The target is an MliC family protein from an unclassified Pseudoalteromonas: MTKGLFLAIPAALILSACNELPKTQEGNAAINYHCDSGAVFSVRIDAESATLTLGLATHTLIGERAASGAKYSNEELTFWGKGDNSILMLNDETWQCQRSD

The starting binder is a nanobody (VHH): EVQLVESGGGVVQPGGSLRLSCAASGFTSSILVMYWYRQAAGIERELIASIFNDGRTRYVDSVKGRFTISRDNSENTMYLQMNSLRAEDTGLYYCAALTVSDVTDRFSIYWGQGTLVTVSS

The two are predicted to dock like this:
Amino acid sequence: MTKGLFLAIPAALILSACNELPKTQEGNAAINYHCDSGAVFSVRIDAESATLTLGLATHTLIGERAASGAKYSNEELTFWGKGDNSILMLNDETWQCQRSD
Amino acid sequence: EVQLVESGGGVVQPGGSLRLSCAASGFTSSILVMYWYRQAAGIERELIASIFNDGRTRYVDSVKGRFTISRDNSENTMYLQMNSLRAEDTGLYYCAALTVSDVTDRFSIYWGQGTLVTVSS
């Protein structure tokens, strides 16, 4: 019973992947904020993680459950966004920020 | 009217304990985080403990293991249990609340007027 049950992966499967080109990843675009502290930062959200750039530093943040808005944090900072507004918690400070695009 | 009212401050000897309360009233926005801050003379106000609306807590190193923040959601009251108090814990203790409006998407921080804690022999 060695009938070549080759599931030859037909080249057509590769072509099918090309036929349904995903829409642009607009959800991964960087969002720019300016804060009451005078600081500016950007954040790019990718599902369960976010990349936050503040000055020359880049921080990787992990998504957290939140009752309202979107919350991402690590050991150093917490980003919490809702609509065009956000807060950034850093070094025992809380900055209130607005989207600046 | 939105109010945060602290109570429970007083004079206590080193090694003693004290329990602070913060009663929140008049809030129509969601309270996301409640905080305890303290301010000693000549020093900037410092965050010492936080409690999130999901019950998670955070502490600065100088109070870890000695202070416990808690929240009674049914009474909208936050507490700070302070044990093993030291002279350097003397200061004015403030309650604060971070809120967000689901209507305007605005974040706001509200502050109490503070309660004084004095640790002296």

Numbering runs sequentially along each chain, not by an antibody scheme. Every structure here, and every gain, loss or tie, is computed rather than measured.

The site is a set of strands and their adjoining loops. Target W80, I87 and M89 offer hydrophobic surface, with charged E64, K71 and K82 nearby. From CDR3, binder F107 lies across target W80, G81, K82, N85, S86 and I87, while binder V100, D102 and D105 gather around target K82. Binder L32 rests on target W80, L98 on target I87 and framework L47 on target D92, and R56 in CDR2 pairs with target E64. Each mutant is built on the best design so far, called the baseline.

## Mutant 1: V33P/F52Y

V33P/F52Y is predicted to weaken binding. Binder V33 (CDR1) grazes target W80 and M89, and F52 (CDR2) grazes target K71 and W80. The mutant cannot be placed reliably. Proline may distort the backbone, or the added hydroxyl may suit this greasy patch poorly.

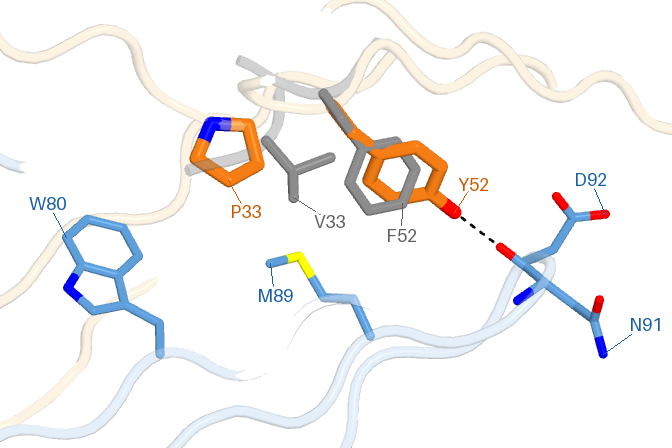
V33P/F52Y with target W80, M89, N91 and D92, the old binder overlaid on the new pose (old side chains gray, new orange, target blue). The close-ups each come from a single predicted structure, whose polar contacts are dashed; some don't hold up in repeat predictions, and the text doesn't count them.

## Mutant 2: V100Q/D102T

The computed outcome of V100Q/D102T is a less stable complex. Both CDR3 residues normally lie against target K82, and D102 also salt-bridges it and hydrogen-bonds to target S68. No dependable pose emerges afterward. Losing the carboxylate is a likely cause, though glutamine could contribute.

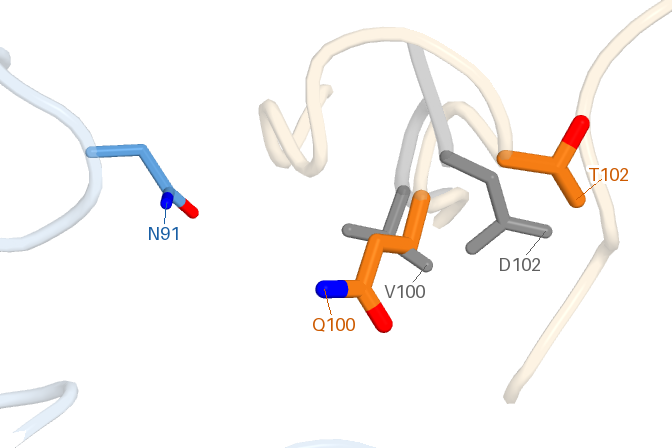
V100Q/D102T with target N91, the old binder overlaid on the new pose.

## Mutant 3: T104D/I109K

The modelled interface after T104D/I109K is less stable. In CDR3, T104 only brushes target N85, and I109 target Q96. The mutant's placement is uncertain, and such light contacts don't explain the loss.

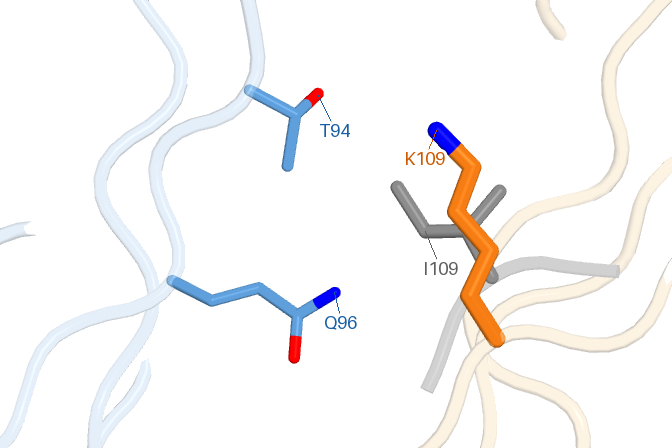
I109K with target T94 and Q96.

## Mutant 4: N53Q/S108L

Predicted binding strength for N53Q/S108L is lower than the baseline's. Binder N53 (CDR2) has no consistent partner, and S108 (CDR3) just reaches target Q96. Both side chains grow, but without a trustworthy new pose, crowding is only a guess.

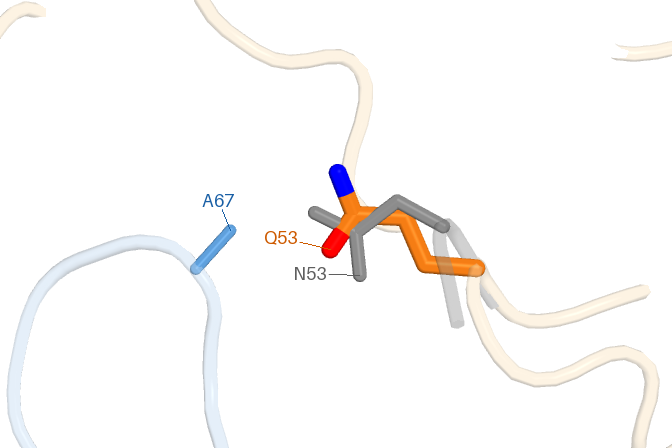
N53Q with target A67.

## Mutant 5: R58N/F107S

R58N/F107S seems to hurt predicted binding. Binder R58 (CDR2) makes no lasting contact, whereas F107 covers the middle of the site. Serine cannot fill the space of a phenyl ring, which probably explains why the mutant finds no clear position.

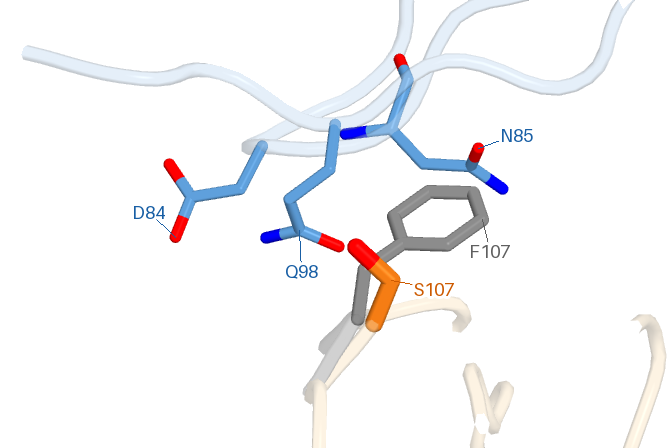
F107S with target D84, N85 and Q98, the old binder overlaid on the new pose.

## Mutant 6: D54F/S101T

With D54F/S101T, recognition of the target is expected to deteriorate. Binder D54 (CDR2) has no regular partner, and S101 (CDR3) skims target K82. The substitutions remove a charge and add bulk, but the new pose is unreliable and the old contacts leave the cause open.

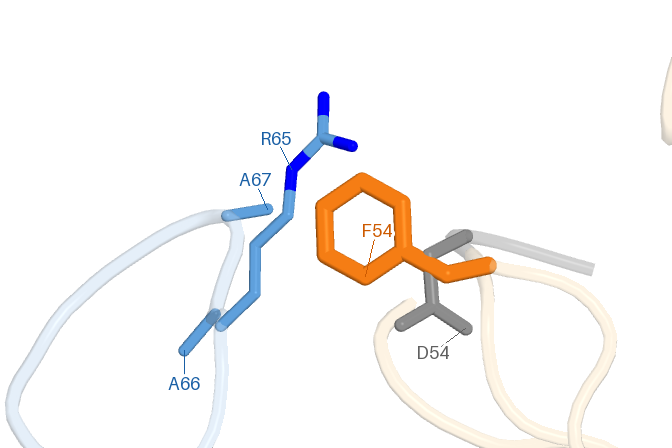
D54F with target R65, A66 and A67.

## Mutant 7: V33F/F52N

V33F/F52N weakens predicted binding. The pair effectively moves an aromatic ring from binder position 52 to 33, both beside target W80, and no convincing pose results. The ring may not fit at 33, or asparagine may be too small and polar at 52.

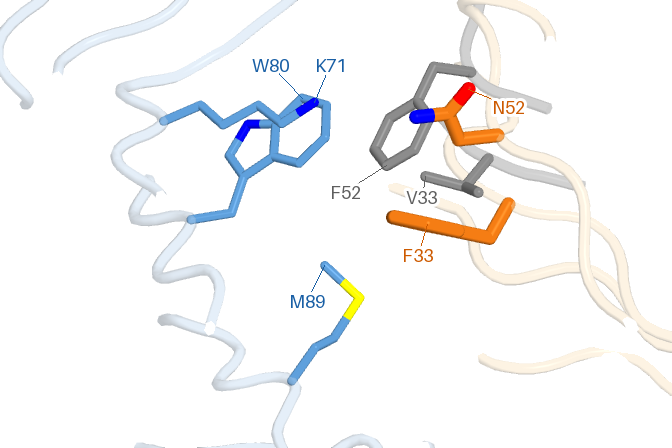
V33F/F52N with target K71, W80 and M89.

## Mutant 8: R56E/V103E

The computed outcome of R56E/V103E is a more stable complex. Binder R56 forms a salt bridge with target E64 but sits near the positive target K71. Glutamate reverses that arrangement, pairing with K71 while lying near the negative E64. This suggests that satisfying K71 matters more.

Position 103 in CDR3 has no consistent contact before or after, although its new charge could act at longer range, so the credit can't be assigned. Both substitutions enter the baseline.

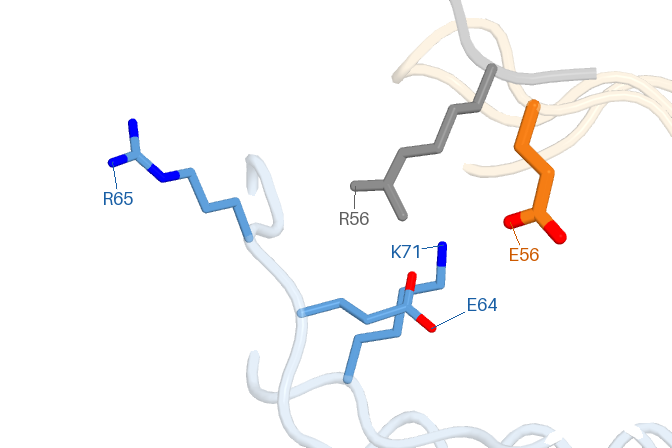
R56E with target E64, R65 and K71.

## Mutant 9: L32Y/D54G

After L32Y/D54G, the modelled interface is far less stable. Binder L32 (CDR1) sits against target W80, and D54 is by now near the like-charged target E64. Removing that repulsion might sound useful, yet the mutant has no reliable pose. Tyrosine may crowd W80, or glycine may loosen CDR2.

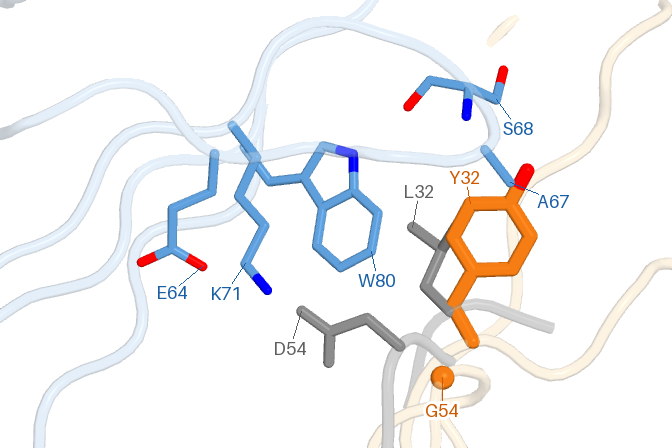
L32Y/D54G with target E64, A67, S68, K71 and W80.

## Mutant 10: Y35H/F107N

Predicted binding strength for Y35H/F107N is much lower than the baseline's. Binder Y35 (CDR1) hydrogen-bonds to target T94, and F107 supplies broad packing. With both replaced, the nanobody cannot be positioned with confidence. A small polar residue at 107 is again the main suspect, though it isn't tested alone.

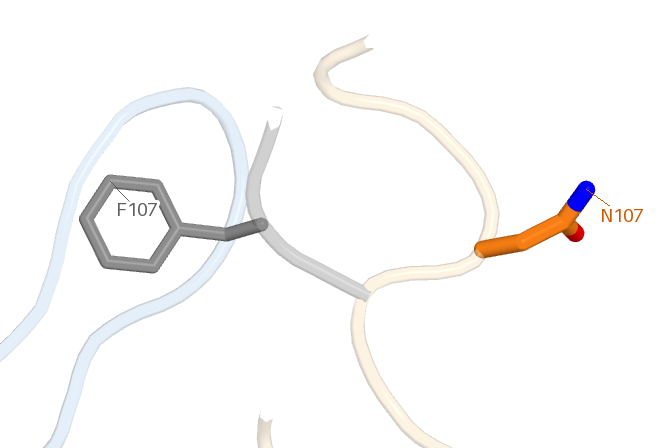
F107N, the old binder overlaid on the new pose, with no target residue in drawing range.

## Mutant 11: T104Y/D105W

T104Y/D105W seems to hurt predicted binding badly. Binder T104 only grazes target N85, but D105 nestles against target K82 and G83, salt-bridges K82 and makes a backbone hydrogen bond with N85. The mutant's pose is uncertain. Tryptophan removes the charge, and large adjacent rings may not fit this stretch of CDR3.

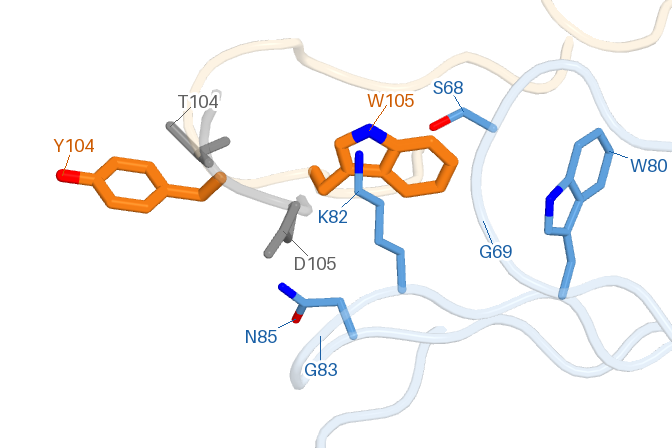
T104Y/D105W with target S68, G69, W80, K82, G83 and N85.

## Mutant 12: Y35F/S108T

With Y35F/S108T, recognition is expected to stay about the same. Binder position 35 gives up its hydrogen bond to target T94 and leans on target M89 instead, plausibly an even trade. T108 brushes target Q96 just as serine does. Neither substitution is kept.

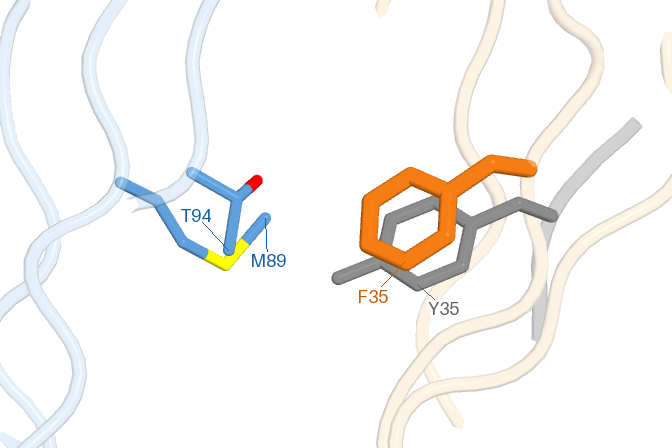
Y35F with target M89 and T94.

## Mutant 13: L32I/F52Y

L32I/F52Y is predicted to weaken binding sharply. In this baseline, binder F52 fits against target K71, W80 and M89, while L32 also meets W80. Both substitutions look conservative, yet no credible pose remains. The packing around W80 may be too exact for a shifted methyl branch or an extra hydroxyl.

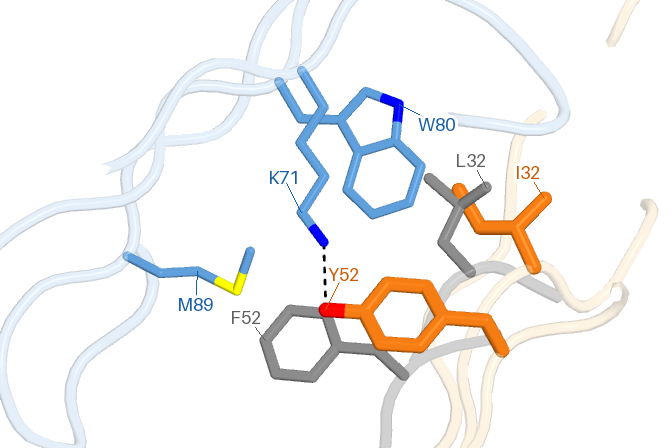
L32I/F52Y with target K71, W80 and M89.

## Mutant 14: T28I/N53D

The computed outcome of T28I/N53D is a far more stable complex. Binder N53 only skims target A67 and W80, whereas D53 settles against both and hydrogen-bonds to the A67 backbone. Aspartate is nearly the same size as asparagine but a stronger hydrogen-bond acceptor, which may suit this target loop.

Position 28 (CDR1) has no steady partner either way, so D53 is the likelier contributor, though it isn't isolated. The gain comes despite binder R58 losing a hydrogen bond to target T78. Both substitutions join the baseline.

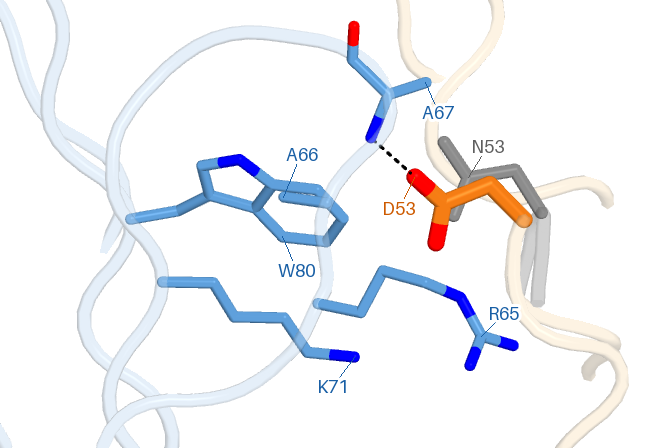
N53D with target R65, A66, A67, K71 and W80.

## Mutant 15: L98V/D102P

The modelled interface after L98V/D102P is less stable. In CDR3, the shorter V98 merely grazes target I87 and T94, where leucine sits firmly on I87. P102 loses the salt bridge to target K82 and the hydrogen bond to target S68. Binder D53 also lets go of target A67.

Binder Y35 gains contacts with target M89 and T94, Y37 bonds to the target D92 backbone, and D54 escapes the repulsion from target E64, but these apparently don't compensate.

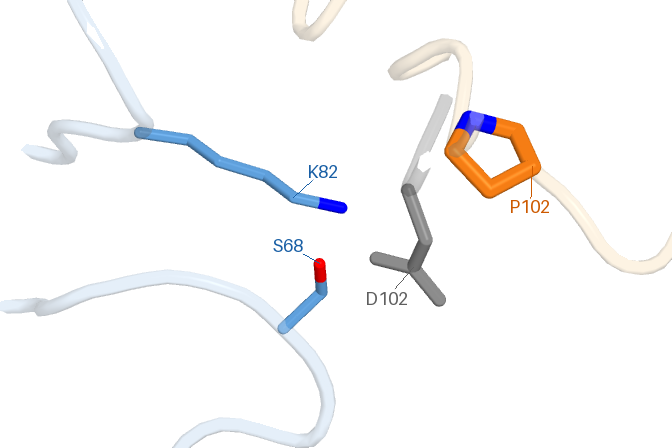
D102P with target S68 and K82.

## Mutant 16: Y35I/R58S

Predicted binding strength for Y35I/R58S falls far below the baseline's. The direct losses are small: faint contacts from binder Y35 to target T94 and from R58 to target T78. Elsewhere, binder D53 comes off target W80 and D54 loses the salt bridge it now makes with target K71, while binder V33 and L98 gain packing on W80, and F52 on K71. A shift in how CDR2 sits may be responsible, but the contacts don't fully explain so large a drop.

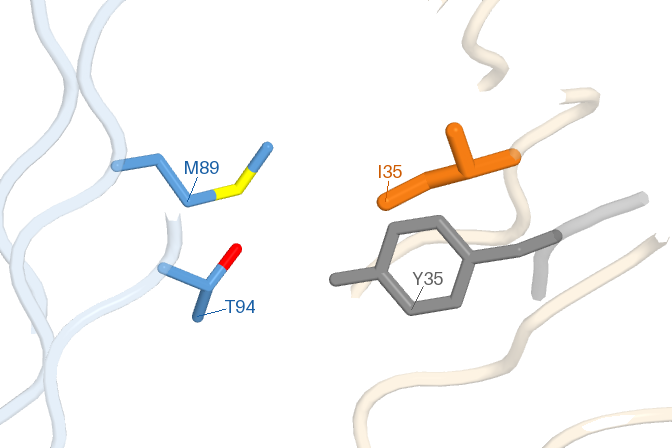
Y35I with target M89 and T94.

## Mutant 17: S30F/F107P

S30F/F107P seems to hurt predicted binding severely. Binder S30 (CDR1) lightly touches target S68, while F107 spans target G81, K82 and N85 through I87. The mutant has no well-defined pose. Proline removes the aromatic surface and constrains CDR3, a plausible cause, though bulk at 30 may add to it.

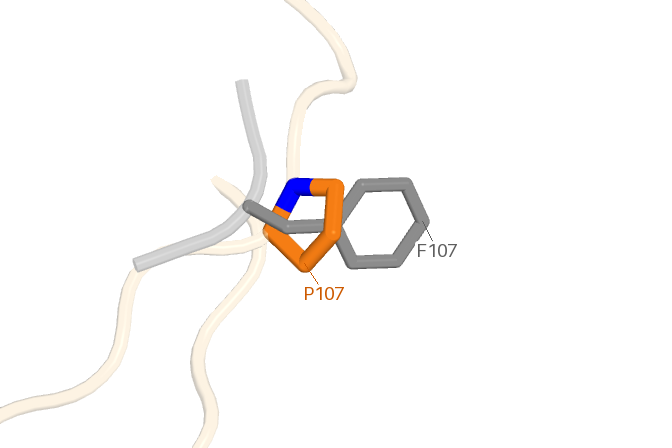
F107P, the old binder overlaid on the new pose, with no target residue in drawing range.

## Mutant 18: D53M/D105E

With D53M/D105E, recognition is expected to deteriorate. Binder M53 loses aspartate's hold on target A67 and W80. E105 keeps the packing on target K82 and G83 and the backbone bond with N85, but not the K82 salt bridge, suggesting that reach matters as well as charge. Binder D54 also loses its bridge to target K71. New contacts from binder F52 to K71 and R58 to target T78 don't appear to make up for this.

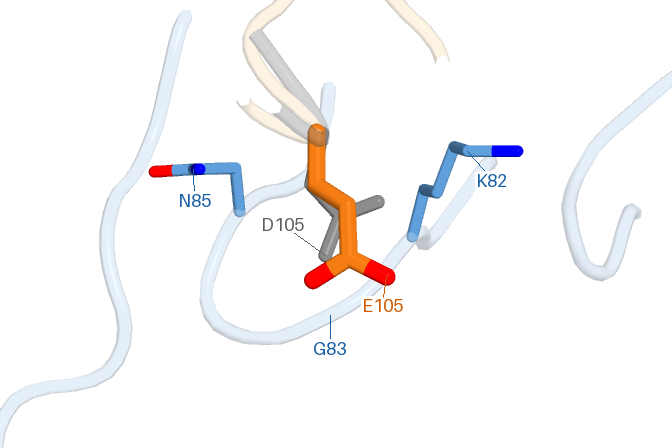
D105E with target K82, G83 and N85.

## What this target wants

The best design carries T28I/N53D/R56E/V103E: EVQLVESGGGVVQPGGSLRLSCAASGFISSILVMYWYRQAAGIERELIASIFDDGETRYVDSVKGRFTISRDNSENTMYLQMNSLRAEDTGLYYCAALTVSDETDRFSIYWGQGTLVTVSS

It is predicted to bind far better than the start, with moderate confidence in the modelled interface.

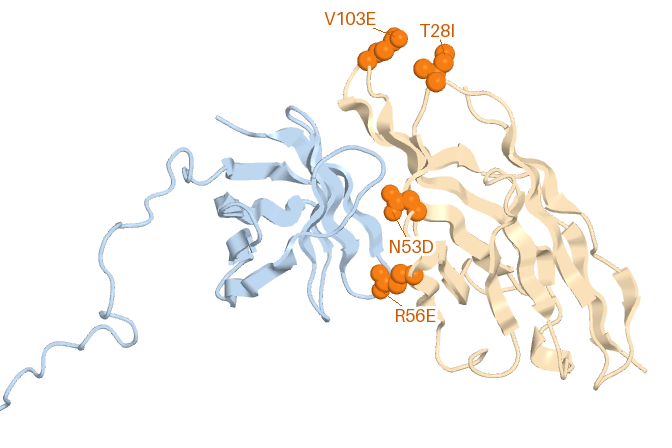
The whole final complex, target pale blue and binder pale orange, with side chains that differ from the start as orange spheres.

The predictions favor a closely fitted hydrophobic center. That means an aromatic ring at binder 107, L98 against target I87, L32 against target W80, and F52 against W80 and M89. Framework L47 also rests on target D92, but is never varied.

Around that center, they favor well-placed acidic side chains. Binder D102 and D105 pair with target K82, with V100 alongside, and D53 engages the target A67 backbone. Target K71 appears to want an acidic partner in CDR2: E56 takes that role when introduced, and D54 holds it in the final design despite lying near target E64.

Since all substitutions come in pairs, the warnings are inferences. The predictions argue against removing the ring at binder 107, reshaping 32, 33 or 52 beside target W80, and replacing the interface aspartates, perhaps even with glutamate. At binder 35 the hydroxyl looks dispensable, but the safer choice is to keep tyrosine or phenylalanine.